Interviewer: The target is an anti-sigma factor antagonist from Planctomycetota: MTERQHIVVTIIGELANVRFVDKRITDSANIEDLGEELFSLVTQDRMKHILLNFLGVEFMSSAALNKLITLDKKVKEVGGILRLCCLKDEIMEVFVLTRLNRVFDIRKTEAEALRAFGAES

The starting nanobody, numbered sequentially like the target: QVQLQESGGGLVQAGGSLRLSCAGSGRTSSILAMAWFRQAPGKEREFVSSIILEAGLPVYRDSVKGRFTIARDNAANAVYLQMNSLKPEDTAVYYCAAFDLGYFKHYWGQGTQVTVSS

Co-folded model of the target and the binder:
Amino acid sequence: MTERQHIVVTIIGELANVRFVDKRITDSANIEDLGEELFSLVTQDRMKHILLNFLGVEFMSSAALNKLITLDKKVKEVGGILRLCCLKDEIMEVFVLTRLNRVFDIRKTEAEALRAFGAES
Amino acid sequence: QVQLQESGGGLVQAGGSLRLSCAGSGRTSSILAMAWFRQAPGKEREFVSSIILEAGLPVYRDSVKGRFTIARDNAANAVYLQMNSLKPEDTAVYYCAAFDLGYFKHYWGQGTQVTVSS
Repeated sequence: MTERQHIVVTIIGELANVRFVDKRITDSANIEDLGEELFSLVTQDRMKHILLNFLGVEFMSSAALNKLITLDKKVKEVGGILRLCCLKDEIMEVFVLTRLNRVFDIRKTEAEALRAFGAES
Repeated sequence: QVQLQESGGGLVQAGGSLRLSCAGSGRTSSILAMAWFRQAPGKEREFVSSIILEAGLPVYRDSVKGRFTIARDNAANAVYLQMNSLKPEDTAVYYCAAFDLGYFKHYWGQGTQVTVSS
């Protein structure tokens, strides 16, 4: 398995708990690699439950958001669940205003997200 | 900064159609999404539709789904709202908005009046 450069994954039972290495998810060359790493959780690791923890992420480009939308589709295709947590307040405000919070299941904290998956935090 | 210019509003009979346009100018490279909101007299401003610019993903208020279509022009930071099967309830001032993650800024146009007569 190729080592992932842009995410750190911790397996908790059936859940892939994902942290991002970079504070700013903006580099176009890195966005394709990030996308492939995220998609491999479903296509290679066969994970159905994925938590993306954005703690420490200060900025996310529209291109990165496109990769998250694609990941959500892939997870749904296999009957899985994708949740996001710990979005910086300023990013979350944009999600609410654009109604992206209706597209993604977003929890404020990791503990809340883990409880939603039925795991104790 | 970003400046937004709306156009296309007007008076139309119920069942008719209008197309609203919103063009952005200025520093637009970090705009994540553009949206339409509307406000009728005595009511709160309400969400109508949004589009994520890179993904092309539209989101609609339930009451306009199937009647309104939001679309973008990749050659410009512009969005359109095609409004079909208009009802008197759609009468409002329609505002274009743009959301910038690079500076955490929200930009709003001055609004365009849409009036649907019965």

All structures and binding effects here are computed, not measured.

What does P58→T/G102→W do to the nanobody?

Designer: Predicted binding is stronger, and this mutant becomes the baseline. In CDR3, G102 only grazes target F59, whereas tryptophan packs against target T26. Position 58 in CDR2 makes no lasting contact either way. The added aromatic surface probably helps, though the swaps aren't separated.

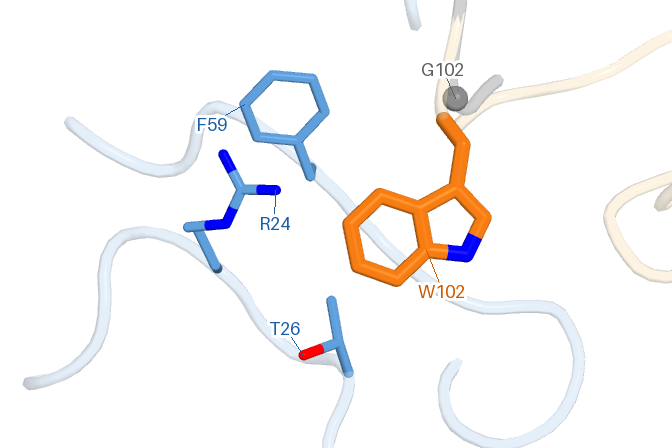
G102→W near target R24, T26 and F59, with the old side chain gray, the new one orange and target residues blue. The close-ups each come from a single predicted structure, whose polar contacts are dashed; the description keeps to bonds found in a majority of the models.

Interviewer: And F104→H, in CDR3?

Designer: It is predicted to be neutral, so the baseline stays. Phenylalanine touches target F59, E90 and I91, while histidine keeps only E90. Binder W102 picks up F59, perhaps compensating.

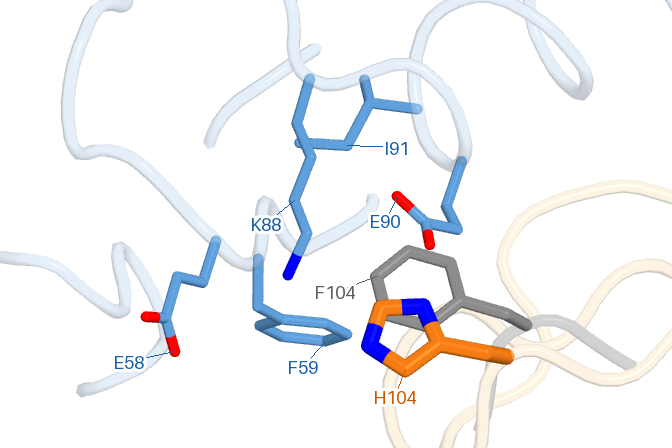
F104→H beside target F59, E90 and I91.

Interviewer: What about S50→F/I52→L in CDR2?

Designer: Predicted binding is far weaker, with no reliable pose. Baseline S50 hydrogen-bonds to the backbone of target T98, and I52 lies against target L65 and L100. Phenylalanine cannot make that bond and may crowd the site, but leucine could also contribute.

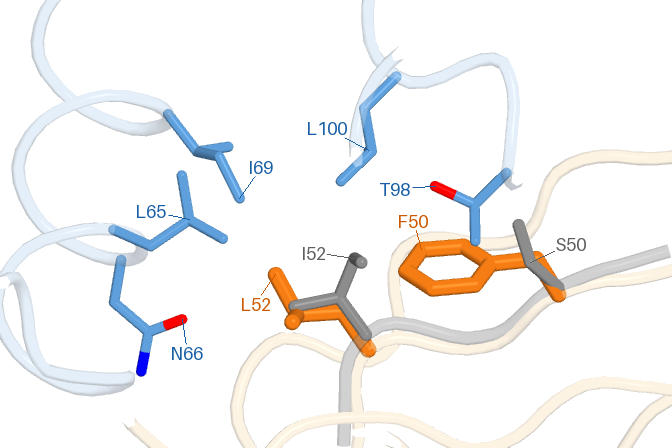
S50→F/I52→L near target L65, T98 and L100.

Interviewer: How does S50→L/L101→M fare?

Designer: It is predicted to destabilize the complex severely, leaving the binder's placement uncertain. The serine hydroxyl goes again, and flexible methionine replaces a CDR3 leucine nestled against target M60, I91 and V94. Either could be responsible.

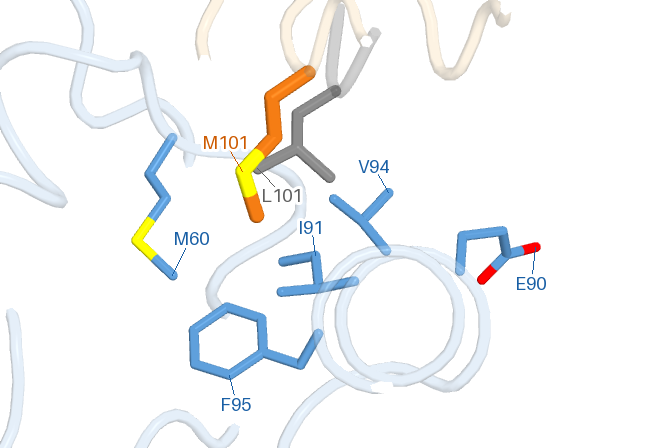
L101→M beside target M60, I91 and V94.

Interviewer: And L57→D/F99→L?

Designer: This mutant is predicted to bind much more weakly, and no convincing complex emerges. In CDR2, L57 covers target I69 and V103, nonpolar partners ill suited to aspartate. In CDR3, leucine replaces a ring resting on target V94, L97 and T98.

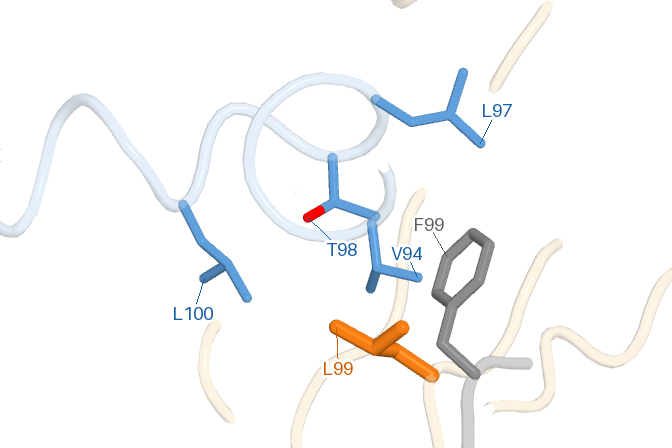
F99→L near target V94, L97 and T98.

Interviewer: What happens with F99→Y/H106→R, both in CDR3?

Designer: The pair is predicted to be strongly deleterious, again without a trustworthy pose. Tyrosine adds a hydroxyl at a largely nonpolar contact, and bulky arginine replaces a histidine lying against target E93 and L97. Their effects can't be disentangled.

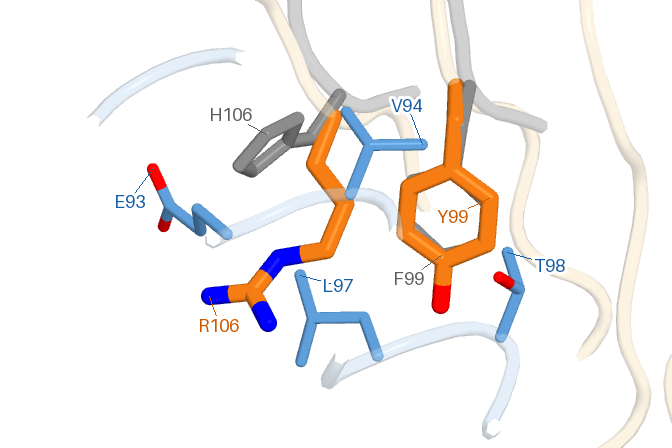
F99→Y/H106→R beside target E93, V94, L97 and T98.

Interviewer: And F99→H alone?

Designer: Predicted binding is weaker. Histidine retains target L97 and T98 but loses V94, while binder H106 trades target E93 for V94. This patch seems to prefer a fully hydrophobic ring.

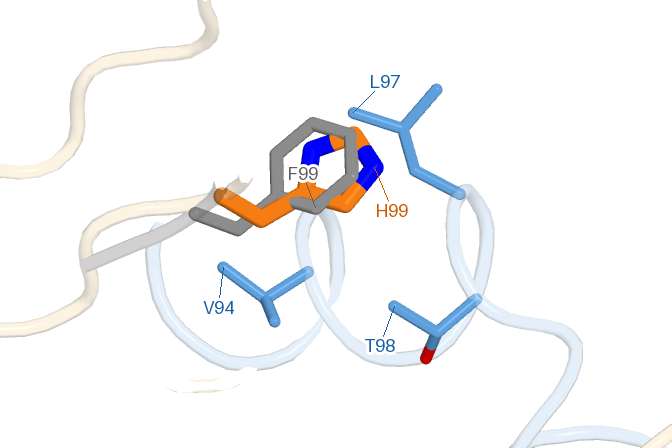
F99→H near target V94, L97 and T98.

Interviewer: What does S50→D/L57→I give?

Designer: It is expected to reduce affinity sharply, and the pose becomes unreliable. Aspartate brings a charge where serine bonds to target T98's backbone, and isoleucine reshapes the side chain facing target I69 and V103. Burying that charge could be costly.

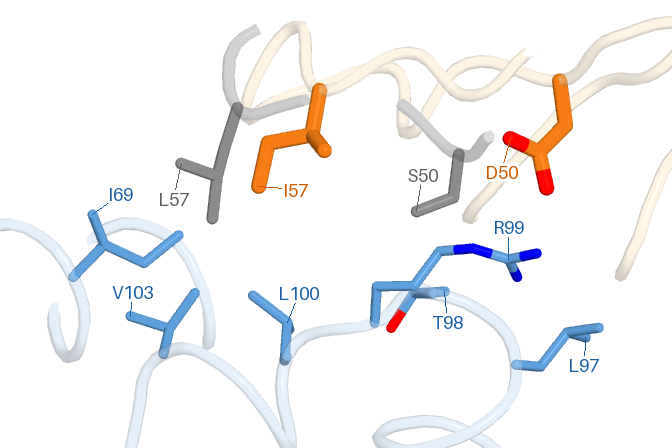
S50→D/L57→I near target I69, T98 and V103.

Interviewer: How about L32→A in CDR1?

Designer: This mutant is predicted to bind more tightly and becomes the baseline. Alanine keeps target S62 and gives up L65, which binder L101 now reaches. Binder A55 also gains target I69, and W102 gains target F59. Removing bulk may let the neighboring loops settle closer.

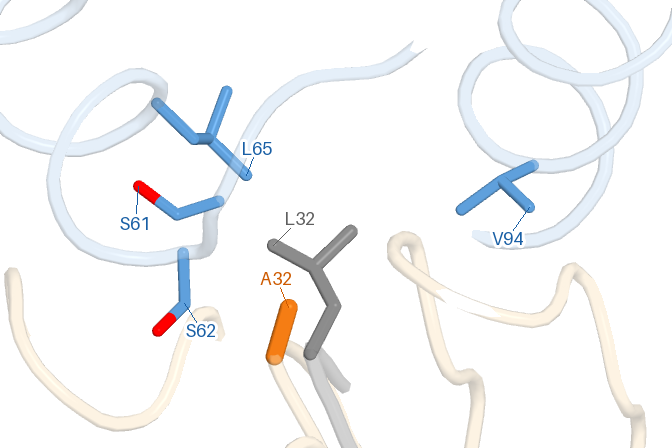
L32→A beside target S62 and L65.

Interviewer: And L57→I/V59→Q in CDR2?

Designer: Predicted binding is weaker. Isoleucine holds target I69 but loses V103, while glutamine touches target R99 just as valine does. Binder I52 and A55 also let go of I69. Poorer coverage of this hydrophobic patch may outweigh contacts gained elsewhere.

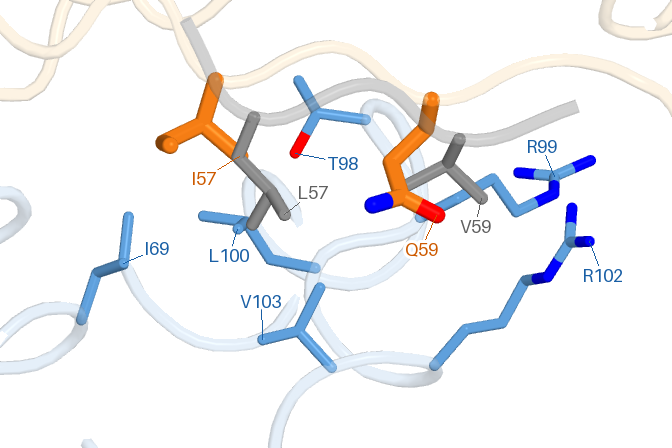
L57→I/V59→Q near target I69, R99 and V103.

Interviewer: What about W102→Q?

Designer: Predicted binding is about the same, so tryptophan stays. Glutamine keeps target T26 and loses F59, suggesting that an aromatic ring isn't essential here.

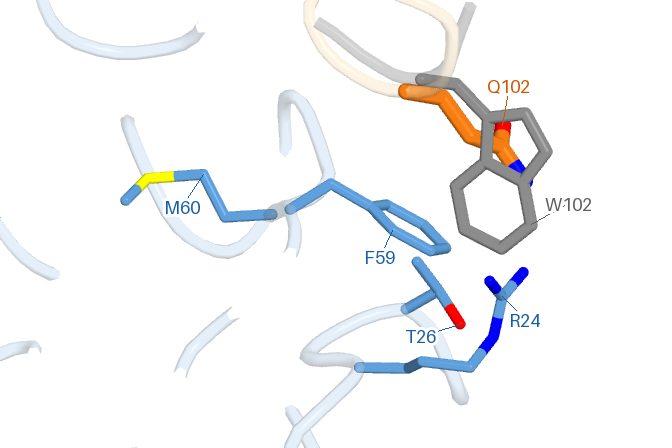
W102→Q beside target T26 and F59.

Interviewer: And V59→L/F99→Y?

Designer: The predicted complex is greatly destabilized. Leucine keeps target R99 and adds V103, which binder L57 loses. Tyrosine adds target V94 to L97 and T98, but framework F37 loses L97. Both mutants carrying Y99 fare badly, which casts suspicion on the hydroxyl without isolating it.

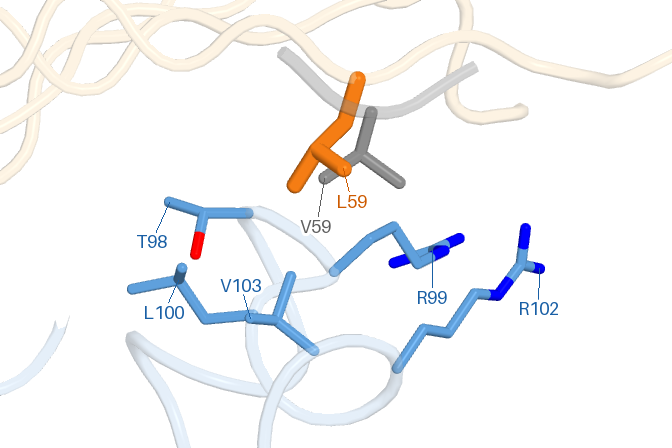
V59→L near target R99 and V103.

Interviewer: What does I52→R do?

Designer: It is predicted to be highly deleterious, with no dependable binding pose. Isoleucine sits against target L65, I69 and L100. A long, charged side chain probably finds neither room nor a polar partner among them.

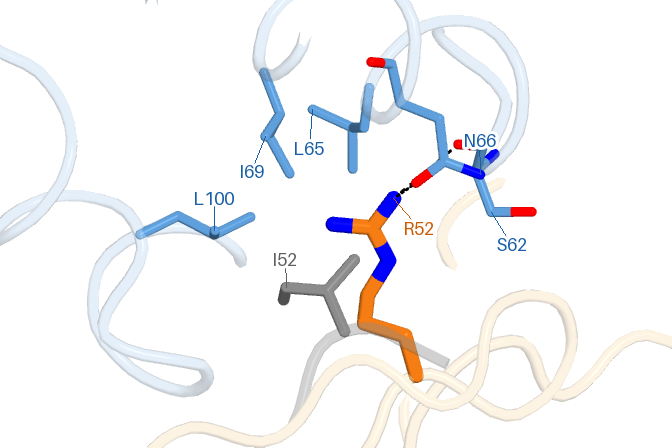
I52→R beside target L65, I69 and L100.

Interviewer: How does L57→F/L101→D compare?

Designer: Predicted binding is much weaker. Phenylalanine keeps target I69 and V103 and adds L100. Aspartate hydrogen-bonds to target S62 but abandons M60, L65, I91 and V94. Losing that hydrophobic cluster is the likelier cause, though the ring could share responsibility.

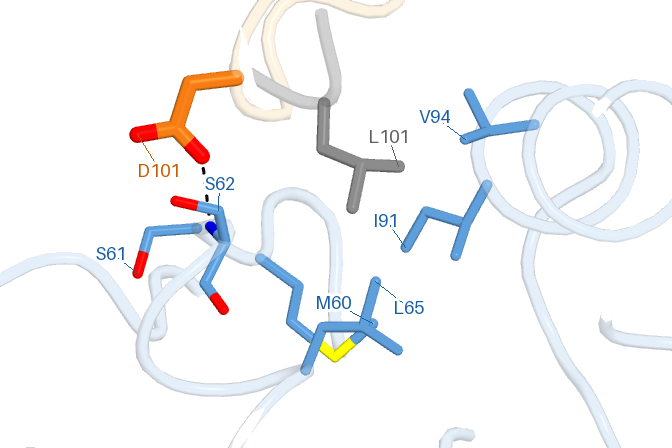
L101→D near target M60, S62, L65, I91 and V94.

Interviewer: And L57→N alone?

Designer: That is expected to reduce affinity. Asparagine retains target I69 but loses V103, and binder L101 slips off target L65. Alongside the other swaps at 57, this suggests leucine suits the site in both shape and hydrophobicity.

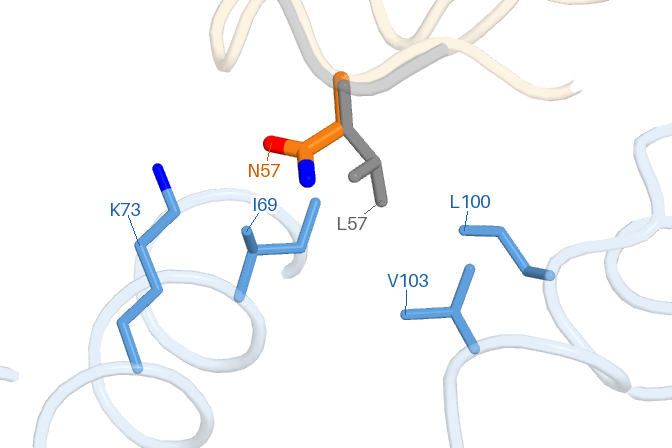
L57→N beside target I69 and V103.

Interviewer: What about A33→I/F104→H?

Designer: The pair is predicted to be beneficial and becomes the baseline. In CDR1, alanine hardly reaches target T98, while isoleucine packs against both T98 and L65. Histidine keeps phenylalanine's partners, target F59, E90 and I91, and adds a hydrogen bond to target E58's backbone. Since F104→H alone looked neutral, isoleucine may drive the gain, but that was on an earlier baseline.

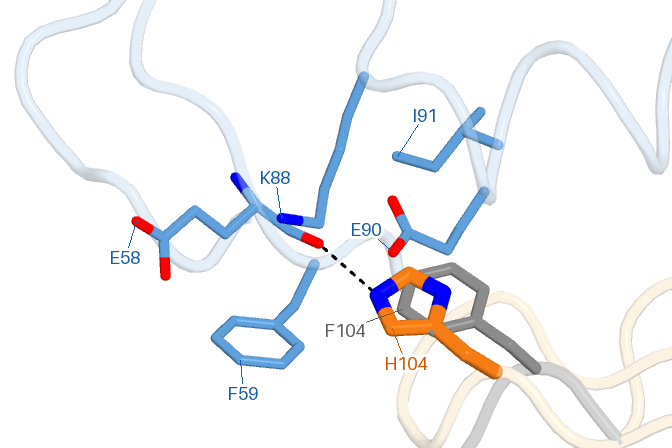
F104→H near target E58, F59, E90 and I91.

Interviewer: And I52→A/H106→K?

Designer: This mutant is predicted to bind more tightly, so both swaps stay. Alanine largely withdraws from target L65, I69 and L100. Histidine touches target E93 and V94, whereas lysine forms a salt bridge with E93 and lies along L97. The charge pair plausibly helps, and binder I33 may cover for the smaller residue at 52, but neither swap is assessed alone.

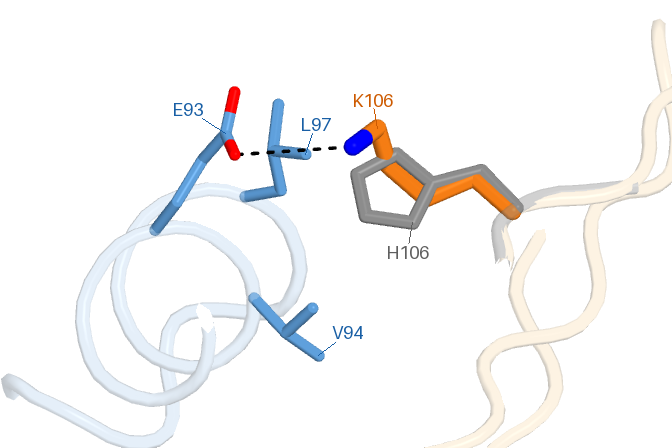
H106→K beside target E93, V94 and L97.

Interviewer: Which design comes out best overall?

Designer: That last mutant, carrying L32→A/A33→I/I52→A/P58→T/G102→W/F104→H/H106→K. Its predicted binding is far stronger than the starting nanobody's, with a confidently modelled interface.

Its sequence is: QVQLQESGGGLVQAGGSLRLSCAGSGRTSSIAIMAWFRQAPGKEREFVSSIALEAGLTVYRDSVKGRFTIARDNAANAVYLQMNSLKPEDTAVYYCAAFDLWYHKKYWGQGTQVTVSS

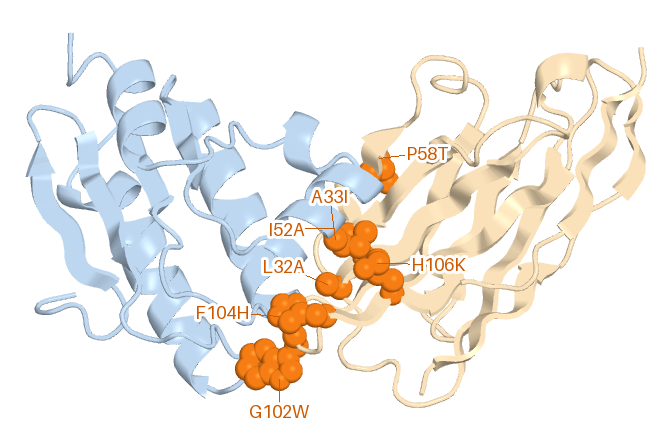
The final complex, with the target pale blue, the binder pale orange and side chains that differ from the start as orange spheres.

Interviewer: So what does this target want from a binder?

Designer: The predictions favor close hydrophobic coverage of its helices. Binder L101 meets target M60, I91 and V94, and F99 rests on target V94 and T98. Binder L57 covers target I69 and V103, while I33 reaches target L65, T98 and L100. Alanine is favored at binder position 32 and is accommodated at 52 alongside I33 and K106.

Polar groups are favored where they have a partner: binder S50 with target T98's backbone, H104 with target E58's backbone, and K106 with target E93. Binder W102 spreads over target R24, T26 and F59 through S61, although glutamine does about as well on an earlier baseline.

The predictions argue against arginine at binder position 52 and polar replacements at 57 or 99. Aspartate at 101 and larger or charged residues at 50 also look unfavorable, though those appear only in paired swaps. Extra contacts or hydrogen bonds don't appear to make up for disrupting the hydrophobic core.